Nanobody variants against a Pseudomonas CdiI immunity protein

The target is a CdiI immunity protein domain-containing protein from Pseudomonas.

Target sequence: MKRKPEYFVLRSLLFLFDIDNTHDDAREKIIVSKDVNDKEELAELFDILMKPEFLSYSEREREWCIETLIYYLEIDDNFDAIFTKITTYFDDDVEDQRQFMQVLLECLARYQHEHLKDDKA

Starting nanobody, numbered sequentially along the chain: QLQLVESGGGLVQAGGSLRLSCTASGSSKVMGWFRQGPGKEREFVASILAALSITWYVDSVKGRFTISRDNAKNTLYLQMNSLKSEDTAVYYCAANTRHDVTLYEHWGKGTRVTVSS

Predicted structure:
């Protein structure tokens, strides 16, 4: 049985960028170097920082992340409940929260496809 | 059962273009294209999330191929530009009626694309 979509799943994904995360000068430098409001730079940021973390999750956890993103995007959520509760290292405020989450979904879906091709039998 | 019928394959010169179509007998949440080249395993090419038109591609085709969907006709398209000999393969349409972006429950028979030098 699949887990229900929940906001805490999305907050957990974004914790990488949260100022309450463990201090890491190299990670913080990468975060501030990207314009999160440019779709290509945002995807590059996810490739560097999110991809290794996401691929460390179990298969079911990865599915849950993706399904949760799809769910909230499909019900036309604006993600204020998430972005008002986190404080990030981003150099700029996120101007279009739905676009941010759409880029995240595109990235996670791609990572999942790349990972699963090694499990073919 | 959801049926998928591909068309549009053929012989084309390197640098040329082809447009593949896939007509589905019903709706699905995720549709995509896979391909299998001579002596190779089937590989992911591109997919689209139907409701949001969110797309993702394998790196080797990004910028050259475009996936799109006509939701009213349940028809998936793959516009292939700047074709290379490495793109020679049987192209398969695939679909999933659930939110799983990697599990494809339904498959077409495939359409052959041959890119000549």
């Amino acid at each position: 049985m699949k887990r229900k979509p929940e906001y805490f799943v999305l907050r957990s994904l974004l914790f990488l960028f949260d100022i309450d995360n463990t201090h890491d000068d190299a990670r913080e430098k990468i975060i501030v170097s990207k314009d999160v409001n440019d779709k290509e730079e945002l995807a590059e940021l996810f490739d560097i920082l999110m991809k290794p973390e996401f691929l460390s999750y179990s298969e079911r956890e990865r599915e849950w992340c993706i399904e949760t993103l799809i769910y909230y995007l499909e019900i036309d959520d604006n993600f204020d409940a998430i972005f008002t509760k986190i404080t990030t290292y981003f150099d700029d405020d996120v101007e279009d929260q739905r676009q941010f989450m759409q880029v995240l979904l595109e990235c996670l879906a791609r990572y999942q496809h790349e990972h699963l091709k090694d499990d073919k039998a | 059962q959801l049926q998928l019928v591909e068309s549009g394959g053929g012989l084309v010169q390197a640098g040329g273009s082809l447009r593949l179509s896939c007509t589905a007998s019903g709706s699905s949440k995720v549709m995509g294209w896979f391909r299998q080249g001579p002596g190779k395993e089937r590989e992911f090419v591109a997919s689209i999330l139907a409701a949001l038109s969110i797309t993702w591609y394998v790196d080797s085709v990004k910028g050259r191929f475009t996936i799109s969907r006509d939701n009213a006709k349940n028809t998936l398209y793959l516009q292939m530009n700047s074709l290379k000999s490495e793109d020679t393969a049987v192209y398969y349409c695939a679909a999933n009626t659930r939110h799983d972006v990697t599990l494809y429950e339904h498959w077409g028979k495939g359409t052959r694309v041959t890119v000549s030098s």

All structures and binding effects here are model predictions, and experiments might show something different.

Variant 1. What does S47D/L49Y do to the starting nanobody? Result: The predicted effect is negative. One swap replaces a small, neutral serine with an acid, and the other replaces leucine with a larger aromatic side chain. Neither the start nor this variant can be placed reliably on the target, so contacts cannot explain the decline, and the two swaps cannot be judged separately. The starting design remains the current lead.

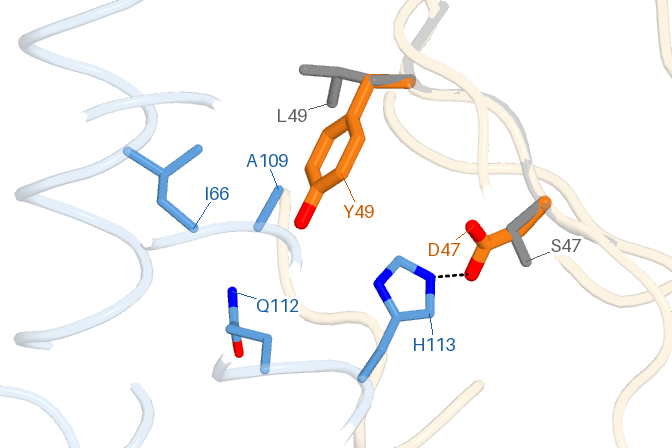
Binder swaps S47D/L49Y, with the old binder laid onto the new pose, showing old side chains in gray, new ones in orange and target I66, A109, Q112 and H113 in blue. Here and below, any dashes link polar atoms that lie close in one sampled model; the description keeps to bonds found in a majority of the models.

Variant 2. How does the design respond to L52V/T55R/D100G? Result: The predicted effect is negative, and the start stays in place. These swaps shorten a hydrophobic side chain, add a long basic one and exchange an acid for flexible glycine. The binder becomes more positively charged, but its position on the target is uncertain both before and after, leaving the cause of the decline open.

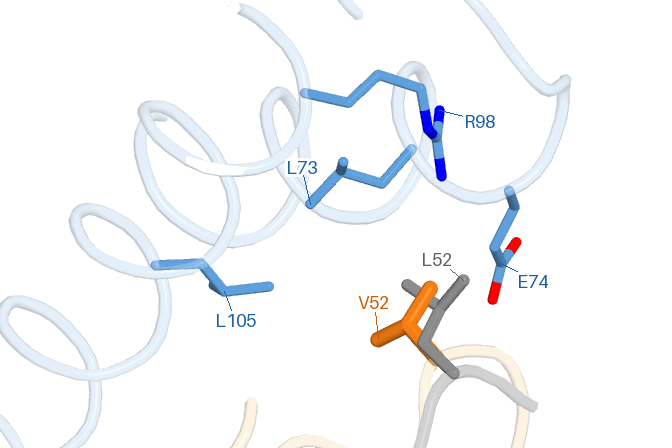
The binder's L52V swap, shown with target L73, E74, R98 and L105.

Variant 3. What happens with I54T alone? Result: This swap has a negative predicted effect and is dropped. Threonine keeps the branched shape of isoleucine but is smaller and carries a polar hydroxyl. Binder position 54 may therefore need hydrophobic bulk, although neither design has a dependable pose in which to check that inference.

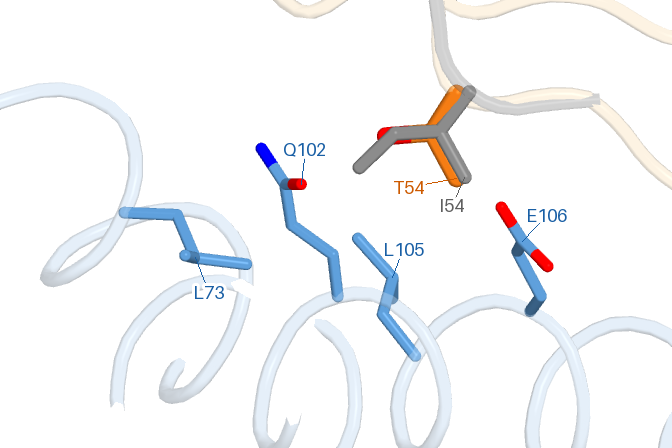
The binder's I54T swap, shown with target L73, Q102, L105 and E106.

Variant 4. How does L52G/H99V compare with the current lead? Result: The predicted effect is negative, so the start is retained. Glycine removes the side chain at binder position 52, while valine replaces a polar ring at 99. There are no trustworthy contacts to compare. Both variants that shrink L52 fare worse, which suggests that the leucine is useful, but each includes other swaps that could be responsible.

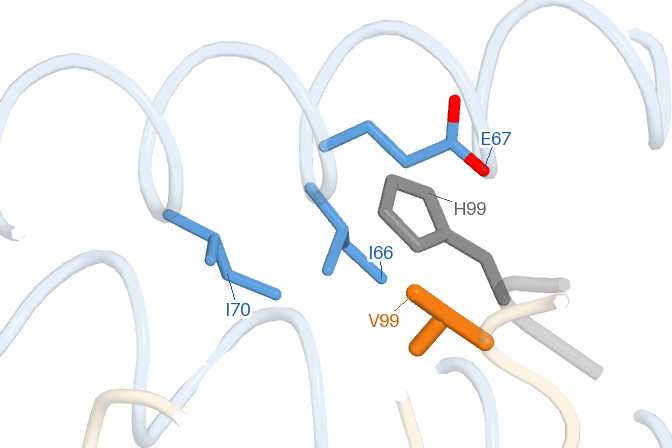
The binder's H99V swap, with the old binder laid onto the new pose and target I66, E67 and I70 drawn.

Variant 5. What comes of D100N? Result: The predicted effect is about neutral. Asparagine is close to aspartate in size but has no charge. The starting D100 has no contacts that can be assigned with confidence, whereas binder N100 just brushes target E63 and E67. Removing a negative charge near two glutamates might be expected to help, yet it brings no clear advantage here. The start remains the current lead.

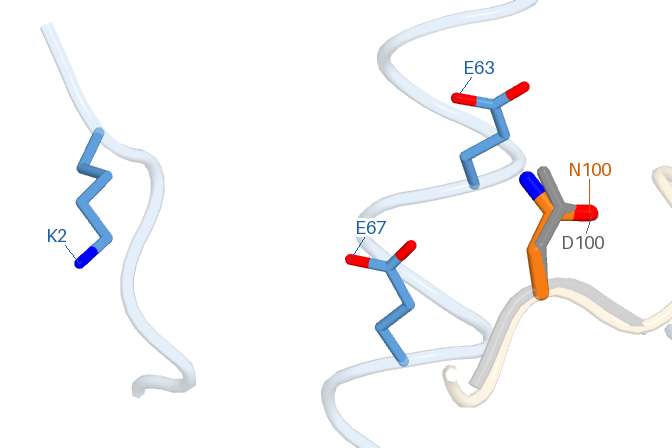
The binder's D100N swap, shown with target K2, E63 and E67.

Variant 6. What is the effect of K29R? Result: The predicted effect is positive, and this variant becomes the current lead. With lysine, the binder has no settled placement on the target. With arginine it has one, in which binder R29 forms a salt bridge to target E67. Both side chains are positively charged, so charge alone does not account for the gain. Arginine reaches a little farther and ends in a flat group with several hydrogen bond donors, which probably suits this glutamate better.

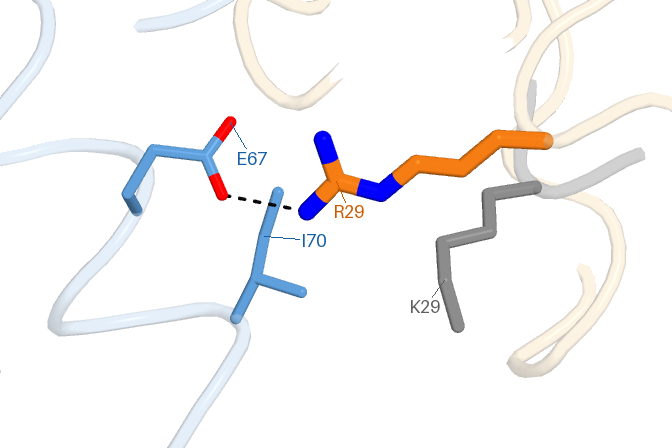
The binder's K29R swap, shown with target E67 and I70.

Variant 7. How does R29Y/T102G fare? Result: The predicted effect is strongly negative. In the current lead, binder R29 pairs with target E67, and binder T102 rests against target Q112, H113 and L116. Tyrosine cannot supply the positive charge, glycine has no side chain to offer, and the variant no longer docks convincingly. Either loss could contribute, and neither swap is kept.

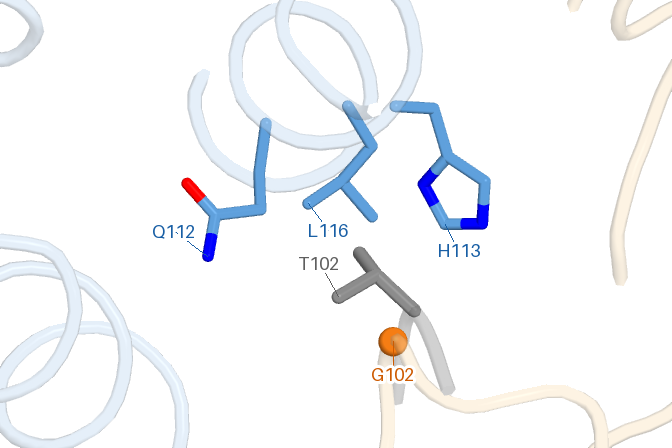
The binder's T102G swap, with the variant laid onto the earlier design's pose and target Q112, H113 and L116 drawn.

Variant 8. What does R29H do by itself? Result: It has a large negative predicted effect. The current lead's salt bridge to target E67 gives way to a complex with no reliable arrangement. Histidine is shorter than arginine and mostly uncharged at neutral pH, so it probably lacks both the reach and the charge for that pairing. This single swap isolates the importance of binder position 29, and the arginine stays.

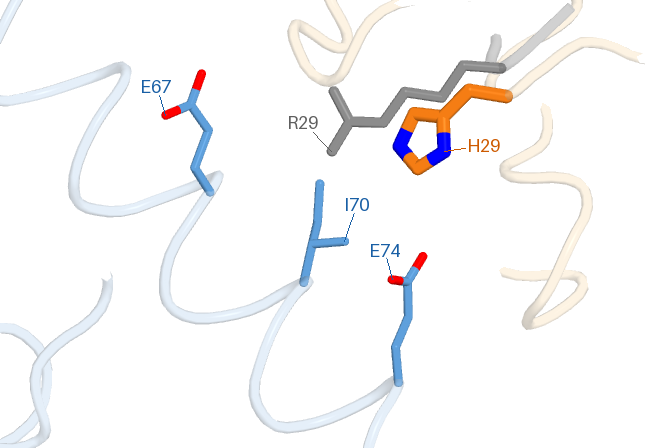
The binder's R29H swap, shown with target E67, I70 and E74.

Variant 9. What follows from R29Q/V101Y? Result: The predicted effect is strongly negative, and the current lead is unchanged. Before the swaps, binder R29 bridges to target E67 and binder V101 lies against target I66. Afterward, the pose is uncertain. Glutamine can donate hydrogen bonds but cannot form a salt bridge, and tyrosine needs much more room than valine. Losing arginine may be enough to explain the outcome, so it says little about V101Y.

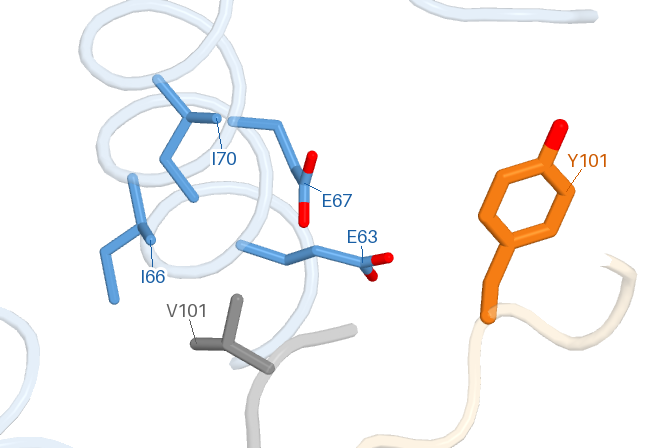
The binder's V101Y swap, with the variant laid onto the earlier design's pose and target E63, I66, E67 and I70 drawn.

Variant 10. How does the design respond to S47F? Result: The predicted effect is negative by a wide margin. Binder S47 makes only glancing contact with target H113, and with phenylalanine in its place the binder has no well-defined pose. A plausible reading is that the large ring crowds the target or neighboring binder residues. A light contact does not necessarily mean there is space to fill. Serine is retained.

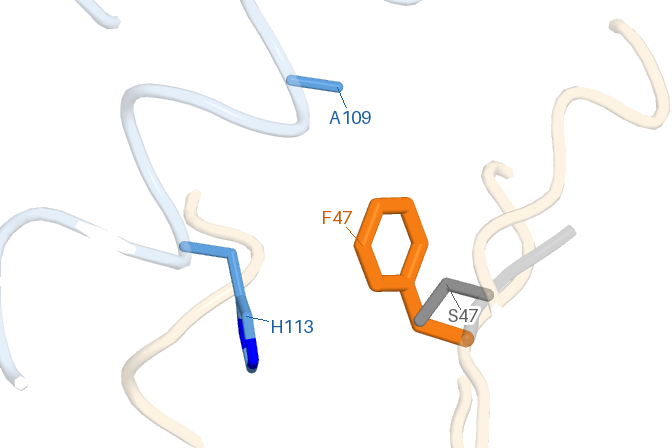
The binder's S47F swap, shown with target A109 and H113.

Variant 11. What happens with H99R? Result: The swap has a negative predicted effect and is set aside. Binder H99 grazes target E63 and E67, so a positive side chain looks like a natural partner for them. Yet the arginine variant cannot be positioned with confidence, and the contacts do not reveal why. Nearby acids are evidently no guarantee that an added arginine will help.

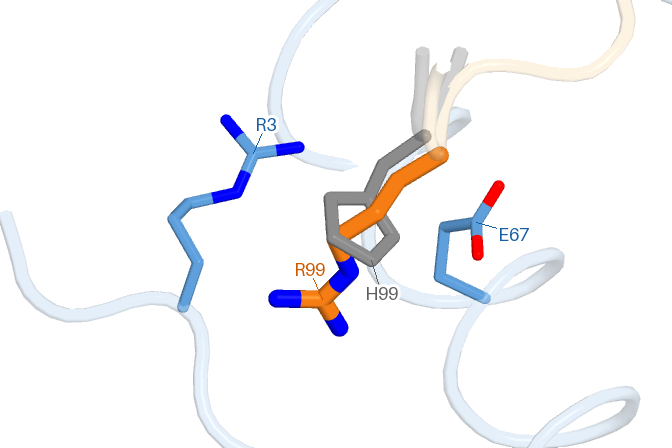
The binder's H99R swap, shown with target R3 and E67.

Variant 12. How does H99G/T102S compare with the current lead? Result: The predicted effect is positive, and both swaps are carried forward. At binder position 99, faint contacts with target E63 and E67 become faint contacts with target K2 and E67. At binder position 102, threonine lies against target Q112, H113 and L116, while serine keeps only the H113 contact. Fewer contacts do not readily explain a gain. The smaller residues may let this loop settle more comfortably, but neither swap can be credited alone.

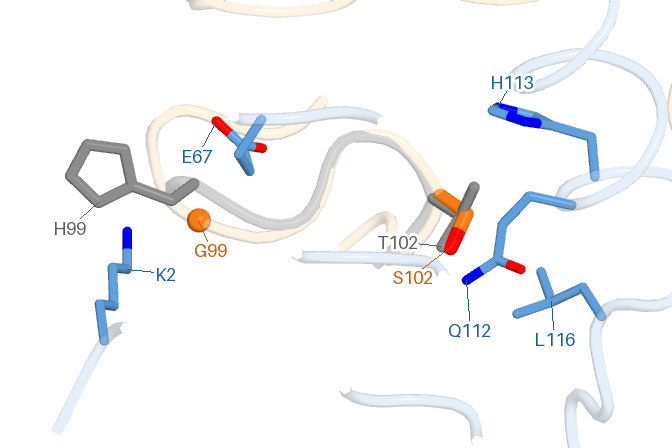
Binder swaps H99G/T102S, shown with target K2, E67, Q112, H113 and L116.

Variant 13. What is the effect of R29Y/S102T? Result: A strongly negative effect is predicted, so the current lead stands. It has binder R29 paired with target E67 and binder S102 against target H113, whereas the variant has no dependable placement. Threonine at 102 is compatible with a defined pose in variant 6, which makes the missing arginine the likelier main cause. Every replacement of R29 so far comes with a large decline.

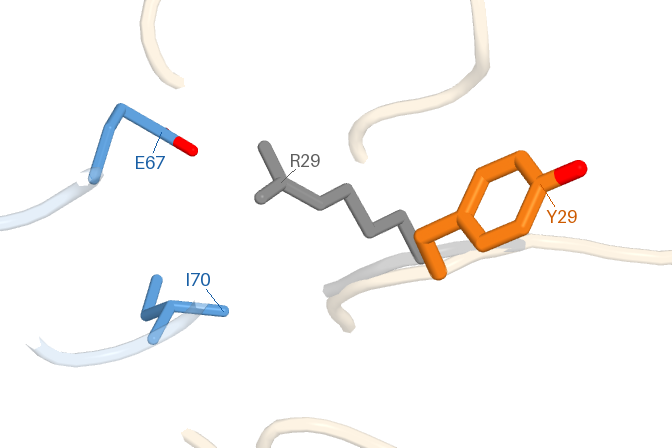
The binder's R29Y swap, with the variant laid onto the earlier design's pose and target E67 and I70 drawn.

Variant 14. What comes of V30I/R98S/G99H? Result: The predicted effect is positive, and all three swaps enter the current lead. Binder positions 30 and 98 make no consistent target contact before or after. Restoring H99 trades light contact with target K2 and E67 for light contact with target E63 and E67. Elsewhere, binder S102 shifts from target H113 to L116, and binder V101 loses a backbone hydrogen bond to target H113. These changes offer no clear explanation, though an indirect effect on loop shape is possible. The return of histidine does show that a gain need not depend on glycine at 99.

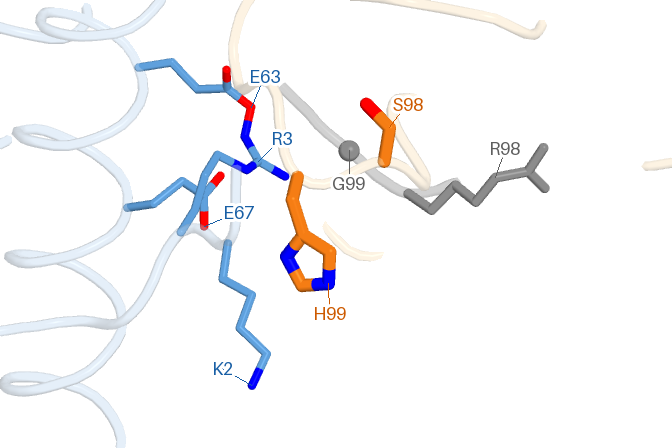
Binder swaps R98S/G99H, shown with target K2, R3, E63 and E67.

Variant 15. How does W56V/D100N fare? Result: The predicted effect is strongly negative, and neither swap is kept. Binder W56 spreads across target E106, A109, R110 and H113 and forms a hydrogen bond with that histidine. Valine reaches only A109 and R110 and loses the bond. The other swap looks locally favorable: binder D100 sits near the like charges of target E59 and E63, while N100 forms hydrogen bonds with both and still rests against E63. Since D100N alone is about neutral in variant 5, albeit in a different background, losing the broad tryptophan ring is the likely cause.

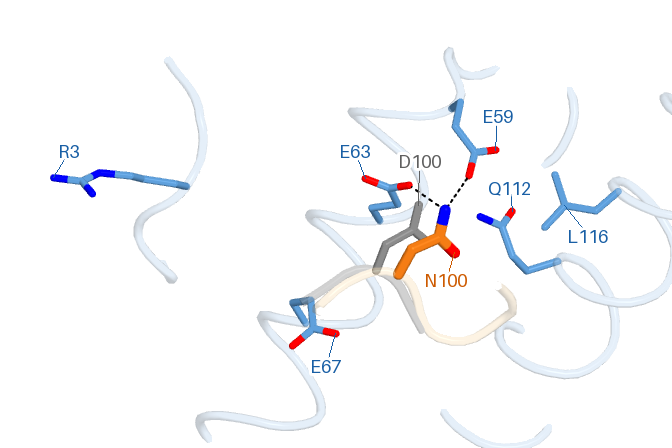
The binder's D100N swap, shown with target R3, E59, E63, E67, Q112 and L116.

Variant 16. What does A50V do? Result: Its predicted effect is positive, and the variant becomes the current lead. Neither alanine nor valine at binder position 50 stays in contact with the target, and elsewhere binder S102 loses its contact with target L116. The gain belongs to this swap, but the contacts do not explain it. The larger, branched side chain might steady the loop that carries binder L49 and L52.

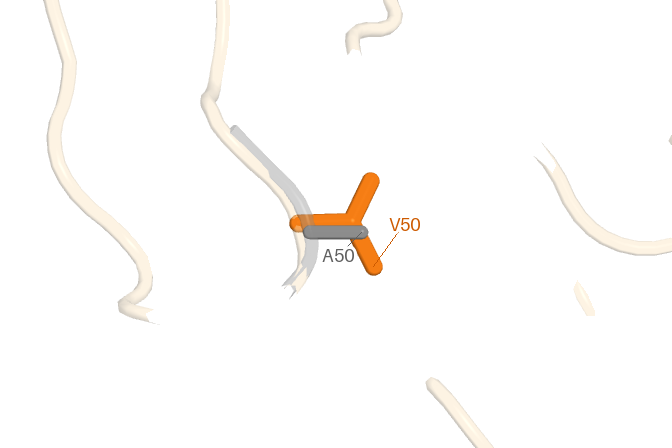
The binder's A50V swap, with no target residue close enough to be drawn.

The best design overall is variant 16, which differs from the start by K29R/V30I/A50V/R98S/T102S. Together these swaps have a strongly positive predicted effect, and the interface is modelled with confidence.

Final sequence: QLQLVESGGGLVQAGGSLRLSCTASGSSRIMGWFRQGPGKEREFVASILVALSITWYVDSVKGRFTISRDNAKNTLYLQMNSLKSEDTAVYYCAANTSHDVSLYEHWGKGTRVTVSS

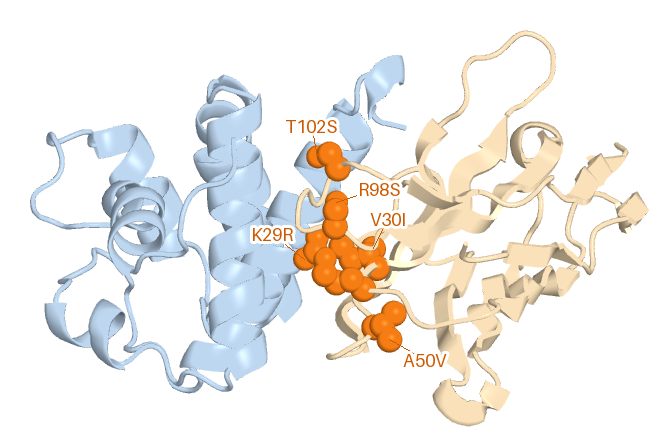
The whole final complex, with the target in pale blue, the binder in pale orange and the side chains that differ from the start as orange spheres.

What does this target want from a binder? The predictions most clearly favor arginine at binder position 29, forming a salt bridge with target E67. Even lysine does less well. They also appear to favor tryptophan at 56, whose ring covers target A109, R110 and H113 in the final model and forms a hydrogen bond with H113. Binder F44 and Y104 lie against the same histidine, and Y104 adds a hydrogen bond to it.

Hydrophobic side chains carry another part of the modelled interface along the target's helices. Binder L49 meets target I70, binder L52 meets target L73 and E74, binder I54 meets target Q102, L105 and E106, and binder V101 meets target I66. Of these positions, only 54 is tested by a single swap, where isoleucine is preferred to threonine. Polar support comes from the small binder S102, which forms a hydrogen bond with target Q112, and from the untested binder D59, which forms a salt bridge with target R110. Away from direct contact, the predictions favor valine over alanine at binder position 50, while I30 and S98 are supported only as part of a group.

The changes to avoid in the binder, according to these predictions, are replacing R29, putting a bulky ring at 47, making 54 smaller and polar, and probably shrinking W56 or L52. Charge matching alone is a poor guide near the target's acidic patch: D100N brings no clear predicted gain and H99R is unfavorable, so the predictions favor a positive charge where it can form a well-placed pair, as R29 does.